Nanobody mutations at an acidic and nonpolar site on ferredoxin

A surface that mixes carboxylates, exposed backbone and small nonpolar side chains sets a binder two tasks: it must cover the nonpolar groups, and it must compensate the polar ones for the water they lose. The target here, a ferredoxin, presents such a surface to a nanobody of 114 residues. All structures and binding effects described below are computed, and none has been measured.

Target sequence: MTHVITSLCLRDSGCVEVCPVDCIVPGVPQGEHPWYYIDPDTCIDCGACVPACPYNAIFPADDVPAAYTAKGGEYISRVGLTGHYEGTNDHGVQVVLETVKQLEAGEVVDLTPDTEANAAFFQSGPGYKANDTDEAKAARGG

Starting nanobody: QVQLVESGGGLVQAGGSLRLSCAASGSISNAKSVGWYRQAPGKQRELVAAILIYGEIYYADSVKGRFTLSRDNAKNTVYLQMNSLKPEDTAVYYCNVKLRRHYWGQGTQVTVSS

Co-folded model of the target and the binder:
Amino acid sequence: MTHVITSLCLRDSGCVEVCPVDCIVPGVPQGEHPWYYIDPDTCIDCGACVPACPYNAIFPADDVPAAYTAKGGEYISRVGLTGHYEGTNDHGVQVVLETVKQLEAGEVVDLTPDTEANAAFFQSGPGYKANDTDEAKAARGG
Amino acid sequence: QVQLVESGGGLVQAGGSLRLSCAASGSISNAKSVGWYRQAPGKQRELVAAILIYGEIYYADSVKGRFTLSRDNAKNTVYLQMNSLKPEDTAVYYCNVKLRRHYWGQGTQVTVSS
């Protein structure tokens, strides 16, 4: 089994530092791949990344909610949305996202489609080549 | 910057035991993970055991119940107790500490004869 990053991710990068097998890659270009992605073929299912995420965006693959009920104020980040998020990541660097939606309390979102996006990023997307960015290098400490 | 020096490798009969040690030149108490990898000839390097950021210990399925990972923060040292060794455990064993990036030792050879 593997862990999955969902569209609740707002590019904090804390998960990258704690992954012992370096299977987590920041998505680029951000407009097409707006969050971070776990390679299911490399993931050892250790769970270290789950508590490292301040947005609680990471789940065991078997536990990805089909009916995520929002507490209110959190965001989802998916291609095609047209909103605005500004925040800071684990290192104090500004994050700006344009493909987001802020959720209302009680709003229900199916997160299960996000599972496929993790695998697809490595199978047909940029995969580990996305680590050649300044953001990815900063997340790994250089 | 952390420098890592492994010791305790060698030749051992199947069913035997070895204890690997890894001495760190700096504090490893803030590490995101601390543990051991191994690489057998012709294979990819694999994670054997690690103490993870919140204190849980991961073991590869192939070593669960036979290997025990521990650390001594006062000595900045990590230990891998390897019991019931099998020929399949033959590999170069590398100490690893991850702060933001990985720091590696030079490796210590473990050879398990049948």

Residues are numbered sequentially along each chain, not by an antibody scheme. Each design is built from and compared with the baseline, the best design up to that point, which is initially the starting nanobody.

Design 1 combines E56I and K98I. The binder's Glu56, in CDR2, only grazes target Cys46, while Lys98, in CDR3, hydrogen-bonds to the backbone of target Val16, Glu17 and Cys19 and forms a salt bridge with Asp22. Predicted affinity falls sharply, and no reliable complex emerges. Isoleucine cannot replace an ammonium group held among carbonyls and a carboxylate, which is the likelier cause, although the two mutations are not separated.

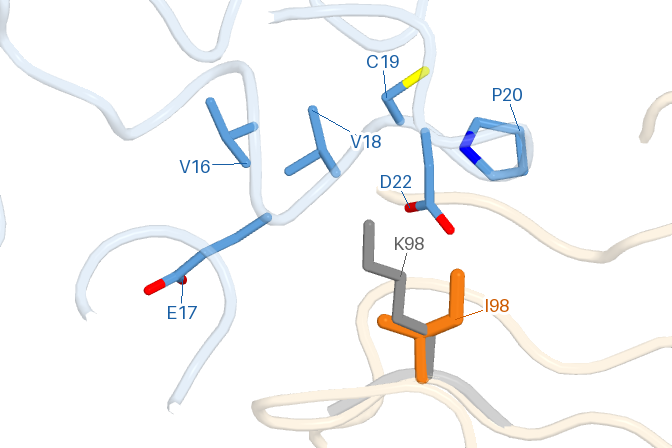
K98I on the baseline pose beside target Val16, Glu17, Cys19 and Asp22, with the old side chain gray, the new one orange and target residues blue. Throughout, dashed lines are the polar contacts of just the one model drawn; the text goes by what most predictions agree on, which may be fewer bonds.

Design 2 carries K98D and R100L. Near the Lys98 network, the binder's Arg100 forms a salt bridge with target Glu17, hydrogen-bonds to His91 and the Ala138 backbone, and rests against Gly141. The pair is predicted to weaken binding greatly, leaving the nanobody's placement uncertain. Removing two positive charges and setting a carboxylate near target Glu17 and Asp22 probably turns attraction into repulsion.

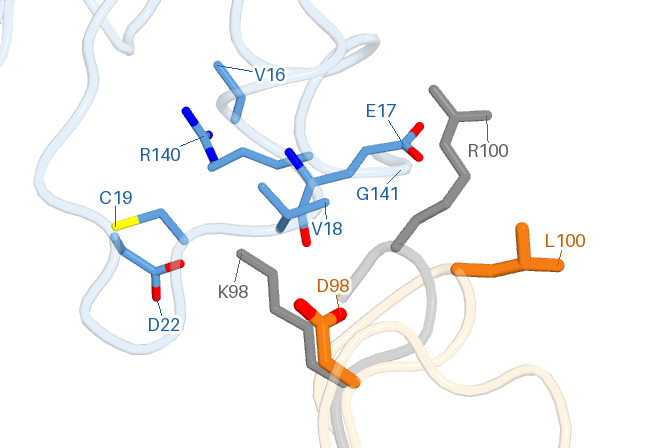
K98D and R100L on the baseline pose, near target Glu17, Asp22 and Gly141.

Design 3 makes I53K, at a CDR2 residue lying against target Val18, and R100S, at the arginine paired with target Glu17. Computed binding goes down steeply, and the complex cannot be modelled with confidence. A charge beside valine or the loss of the arginine's contacts could be responsible; this design alone cannot say which.

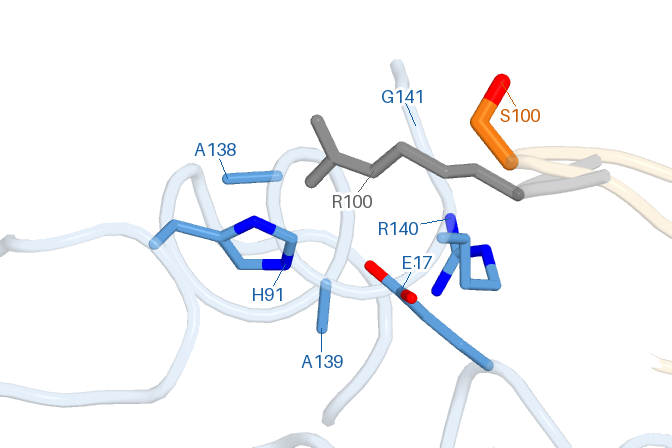
R100S on the baseline pose, with target Glu17, His91 and Ala138.

Design 4 introduces I53Y and Y58W in CDR2, where the old residues touch target Val18 and Ile44, respectively. Predicted affinity rises greatly, and both mutations enter the baseline. Tyr53 keeps the Val18 contact, while Trp58 spans target Ile44 and Cys46 and hydrogen-bonds to the Ile44 backbone. The binder's Tyr54 also gains a bond to the backbone of target Ala52. An indole, offering a broad face together with an NH donor, plausibly suits this loop, but the gain belongs to the pair.

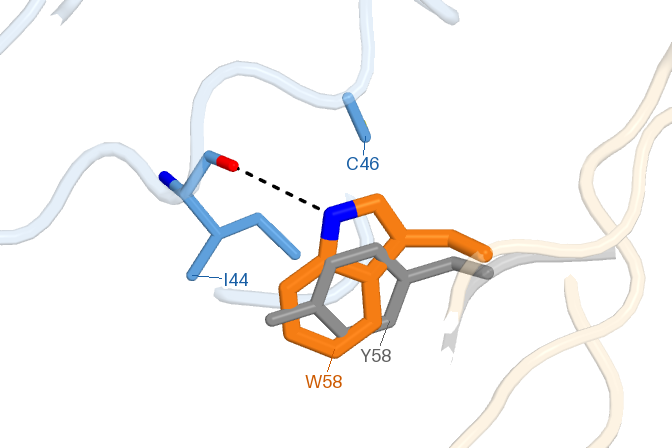
Y58W beside target Ile44 and Cys46.

Design 5 makes the single mutation W58V, replacing the ring that covers target Ile44 and Cys46. Predicted affinity is much lower. Valine reaches only Cys46, the nanobody shifts, and the contacts of binder Leu47 with target Pro20 and binder Tyr54 with the Ala52 backbone are lost. The large ring therefore seems to help position the wider interface.

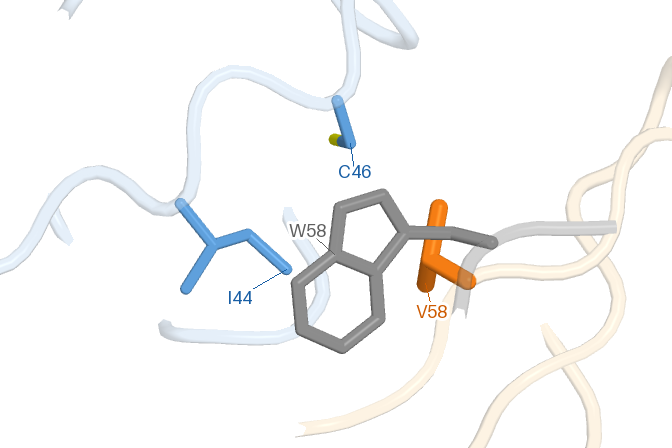
W58V beside target Ile44 and Cys46.

Design 6 carries H102N, at a CDR3 histidine that hydrogen-bonds to target Asp22. The mutation is predicted to be very harmful. The nanobody adopts another orientation, in which Asn102 contacts and hydrogen-bonds to target Glu17 instead. Asparagine is also polar, but may lack the reach or geometry to hold Asp22.

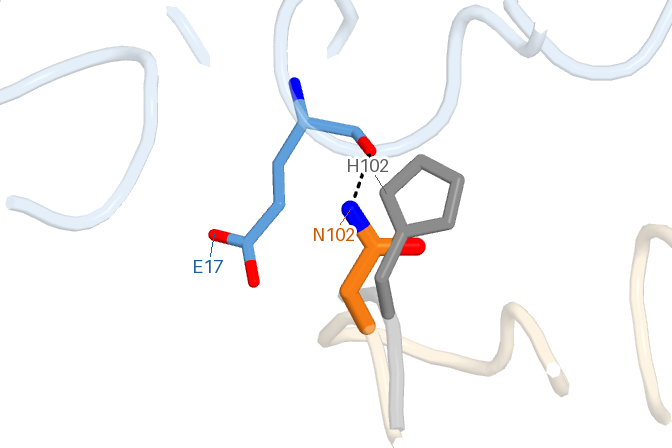
H102N near target Glu17, with the old binder laid onto the new pose.

Design 7 pairs K32Y with K98L. The binder's Lys32, in CDR1, forms a salt bridge with target Glu17 and touches Val18, while Lys98 holds the nearby backbone and Asp22. Computed binding drops a long way. In a rearranged complex, Tyr32 meets target Pro51 and Leu98 meets Val18. These nonpolar contacts apparently cannot make up for the charged ones given up.

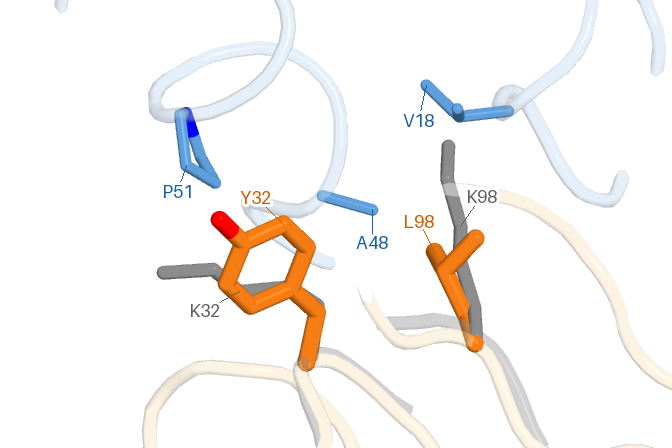
K32Y and K98L near target Val18, Ala48 and Pro51, with the old binder laid onto the new pose.

Design 8 introduces E56S and L99F. The binder's Glu56 has no persistent partner in this baseline, and Leu99 merely brushes target Glu17. The pair is predicted to strengthen binding and is carried forward. Ser56 and Phe99 are no more engaged than their predecessors, and binder Tyr54 loses its bond to target Ala52, so the contacts do not explain the gain. Removing a negative charge near an acidic target is one possibility.

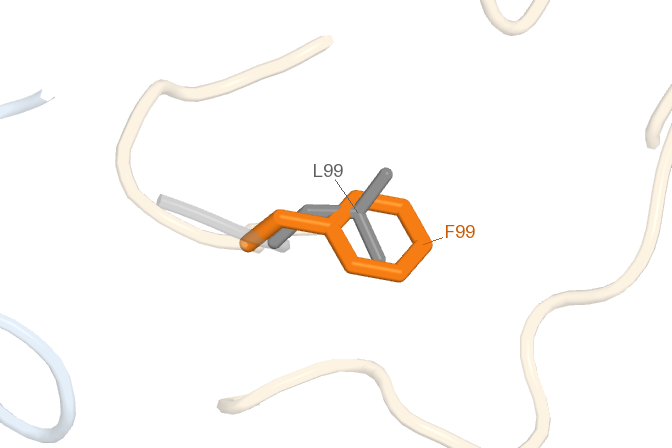
L99F, with no target residue close enough to be drawn.

Design 9 combines S33A, at a CDR1 serine that skims target Pro20, with W58Y, at the tryptophan over target Ile44 and Cys46. Predicted affinity falls by a large margin. Ala33 remains marginal, while Tyr58 touches Ile44 without the backbone bond or the Cys46 contact. The binder's Lys98 also loses its close fit against target Glu17. The missing indole is probably part of the cause.

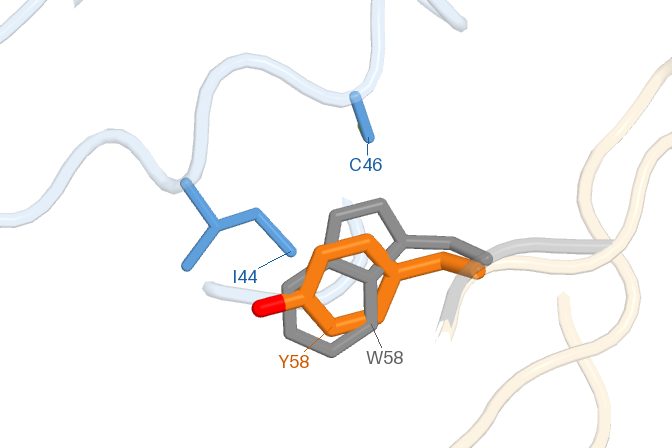
W58Y with target Ile44 and Cys46.

Design 10 makes R100S alone. The binder's Arg100 now contacts target Glu17, His91, Ala138, Arg140 and Gly141. Predicted affinity is essentially unchanged, and the baseline keeps its arginine. Ser100 retains only a glancing contact with Glu17, so the arginine's interactions seem to bring little net benefit, perhaps because they scarcely repay the cost of ordering and desolvating it. This points to I53K as the liability in design 3, although the background differs.

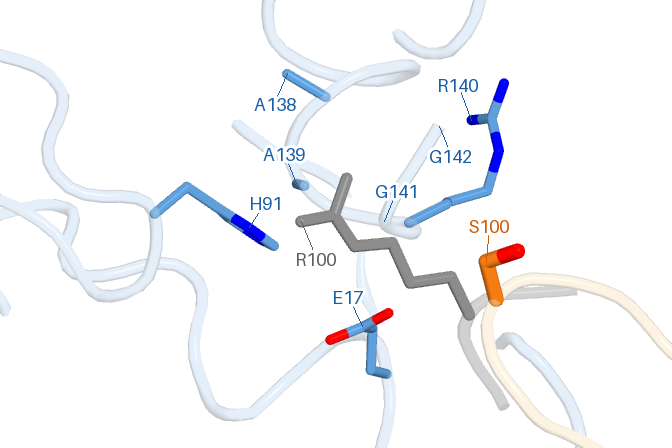
R100S with target Glu17, His91, Ala138, Arg140 and Gly141.

Design 11 joins L52K to R100N. Besides changing that same arginine, it replaces a CDR2 leucine seated against target Cys46 and Ala48. Computed binding goes down severely, and no dependable placement is found. Since position 100 tolerates serine, suspicion falls mainly on the lysine, whose charge would face a nonpolar patch.

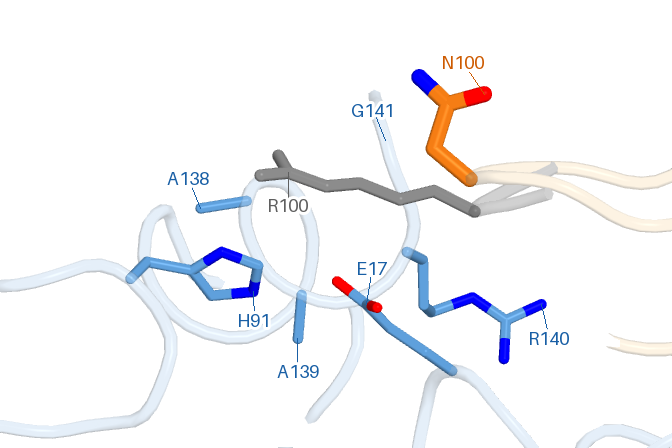
R100N on the baseline pose, with target Glu17, His91 and Ala138.

Design 12 carries S33Y and Y54D. The binder's Ser33 lies at the edge of target Pro20, and Tyr54 rests on target Pro51 and Ala52, hydrogen-bonding to the Pro51 backbone. The combination is predicted to be highly damaging, and yields no well-defined complex. Tyrosine may be too bulky for position 33, or aspartate too polar for the Pro51 surface, or both.

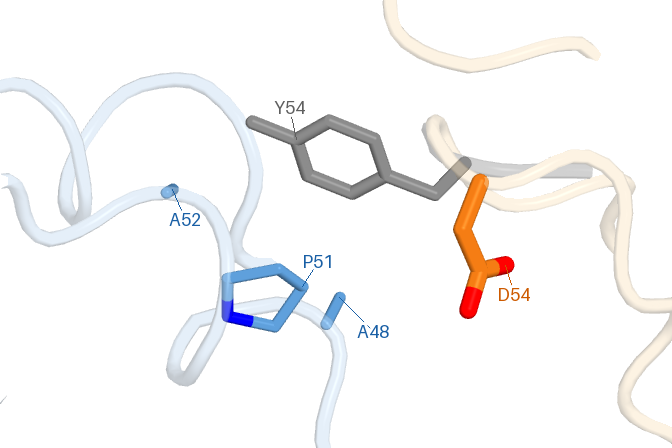
Y54D beside target Ala48, Pro51 and Ala52.

Design 13 makes R101Q and H102N. The binder's Arg101 is in faint contact with target Arg140 and Gly141, and His102 bonds to Asp22. Predicted affinity is far lower. Gln101 has no lasting partner, and Asn102 hardly reaches Asp22. Binder Leu47, Leu52 and Lys98 also lose contacts with target Pro20, Ala48 and Val16, respectively. Together with design 6, this suggests that the histidine helps keep the interface in register.

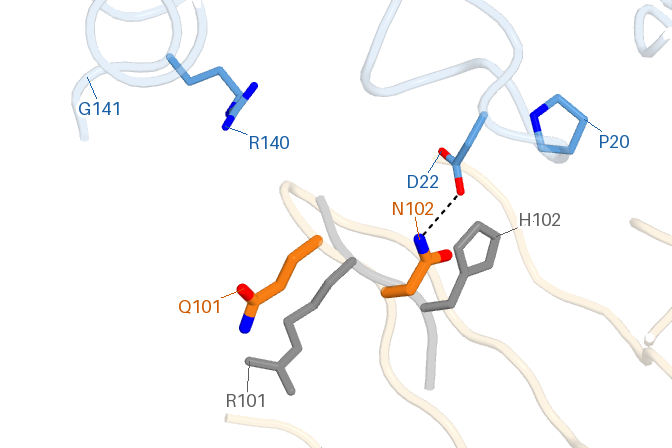
R101Q and H102N with target Pro20, Asp22, Arg140 and Gly141.

Design 14 makes W58Y by itself, at the residue covering target Ile44 and Cys46. Predicted affinity falls, though less than in design 9. Tyrosine again keeps its contact with Ile44 but loses the backbone bond and Cys46. This isolates a contribution from tryptophan and implies that S33A adds a cost in design 9.

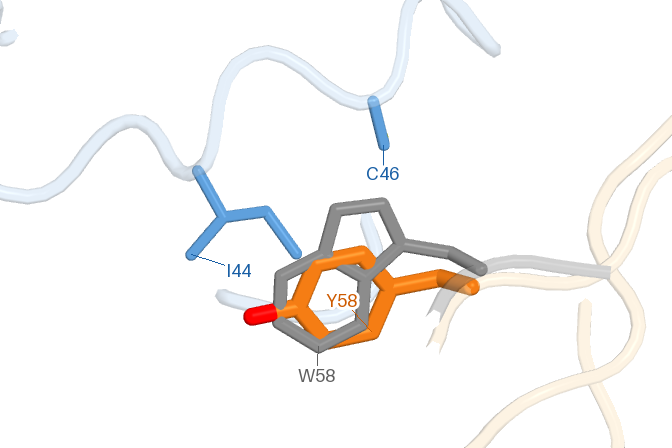
W58Y next to target Ile44 and Cys46.

Design 15 combines Y53R and F99Y. The binder's Tyr53 leans on target Val18, while Phe99 is only just in reach of Glu17. The pair is predicted to weaken binding substantially. The new residues make the same contacts, which leaves the loss unexplained. As with I53K, a positive charge beside Val18 may be unfavorable, but neither mutation is tested alone.

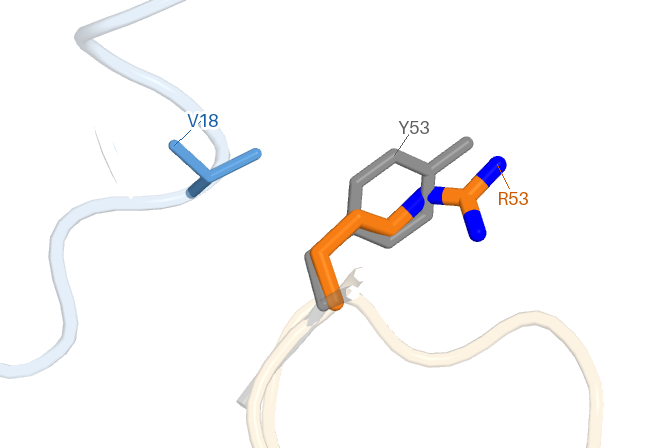
Y53R beside target Val18.

Design 16 introduces Y54I, replacing the tyrosine that lies on target Pro51 and Ala52 and bonds to the Pro51 backbone. Computed binding goes up, and the mutation joins the baseline. Ile54 fits against target Ala48 and Pro51, and the neighboring Tyr53 now touches Ala48 and hydrogen-bonds to its backbone. In exchange, binder Leu47 leaves target Pro20, Leu52 leaves Ala48, and Arg100 loses its salt bridge with Glu17. The more compact side chain may let CDR2 settle more favorably.

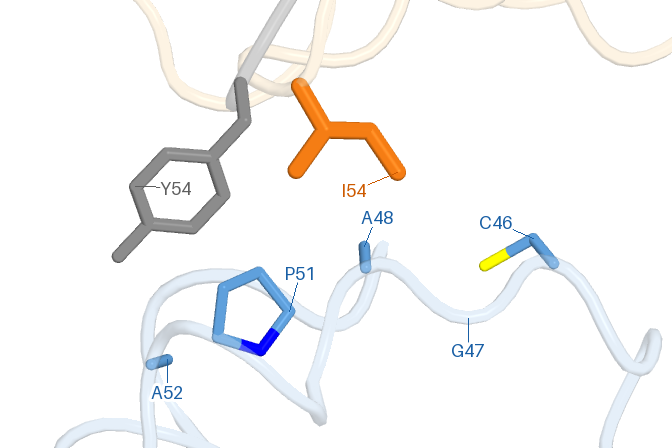
Y54I with target Ala48, Pro51 and Ala52.

Design 17 carries L52I and H102Y. The binder's Leu52 touches target Cys46, and His102 bonds to Asp22. Predicted affinity falls sharply. Ile52 contacts target Pro20 and Ala48 instead, while Tyr102 lies against Pro20 and Asp22 and bonds to the Pro20 backbone. Losing the hydrogen bond to Asp22 is a plausible cause, consistent with H102N, although L52I may contribute.

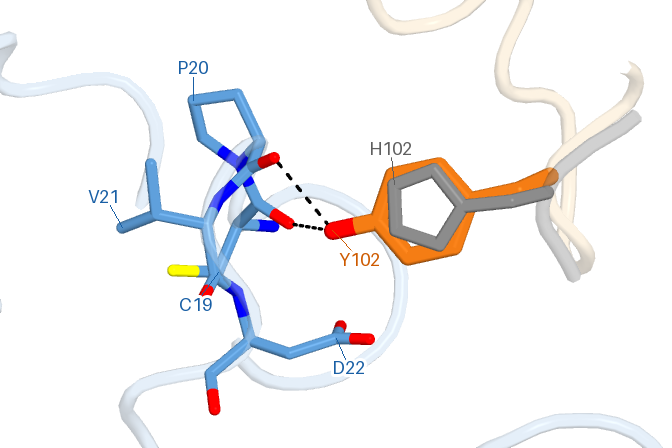
H102Y with target Pro20 and Asp22.

The best design overall is design 16, which carries I53Y, Y54I, E56S, Y58W and L99F. Its interface is modelled with confidence, and its predicted affinity is much higher than that of the starting nanobody.

Final sequence: QVQLVESGGGLVQAGGSLRLSCAASGSISNAKSVGWYRQAPGKQRELVAAILYIGSIWYADSVKGRFTLSRDNAKNTVYLQMNSLKPEDTAVYYCNVKFRRHYWGQGTQVTVSS

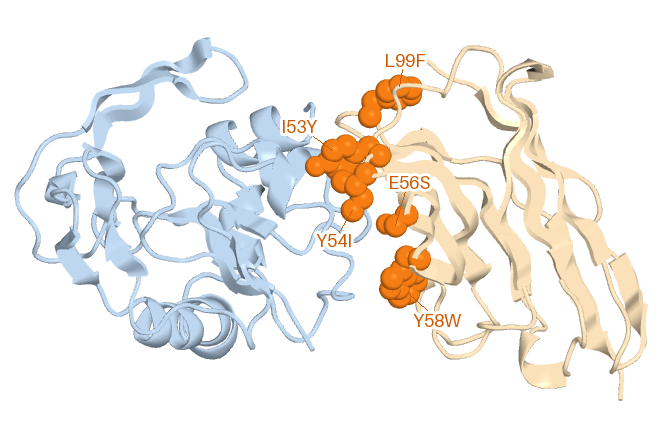
The final complex, with ferredoxin pale blue, the nanobody pale orange and the mutated side chains as orange spheres.

On the acidic part of this target, the predictions favor well-placed donors and positive charges: binder Lys98 against the backbone of Val16, Glu17 and Cys19 and the Asp22 carboxylate, His102 on Asp22, and Lys32 beside Glu17. The evidence is most direct for His102, since the lysines change only in paired mutations. Binder Arg100 can become serine at little predicted cost despite its extensive contacts, while Ser56 and Phe99 are favored as a pair without a clear structural reason.

On the nonpolar part, the predictions favor a hydrophobic CDR2 that also bonds to exposed backbone: Trp58 over target Ile44 and Cys46, Ile54 against Ala48 and Pro51, and, less certainly, Tyr53 across Val18 and Ala48 and Leu52 on Cys46. They argue against shrinking Trp58 or replacing His102 and, from paired mutations, against removing Lys98 or putting charged side chains at binder positions 52 to 54.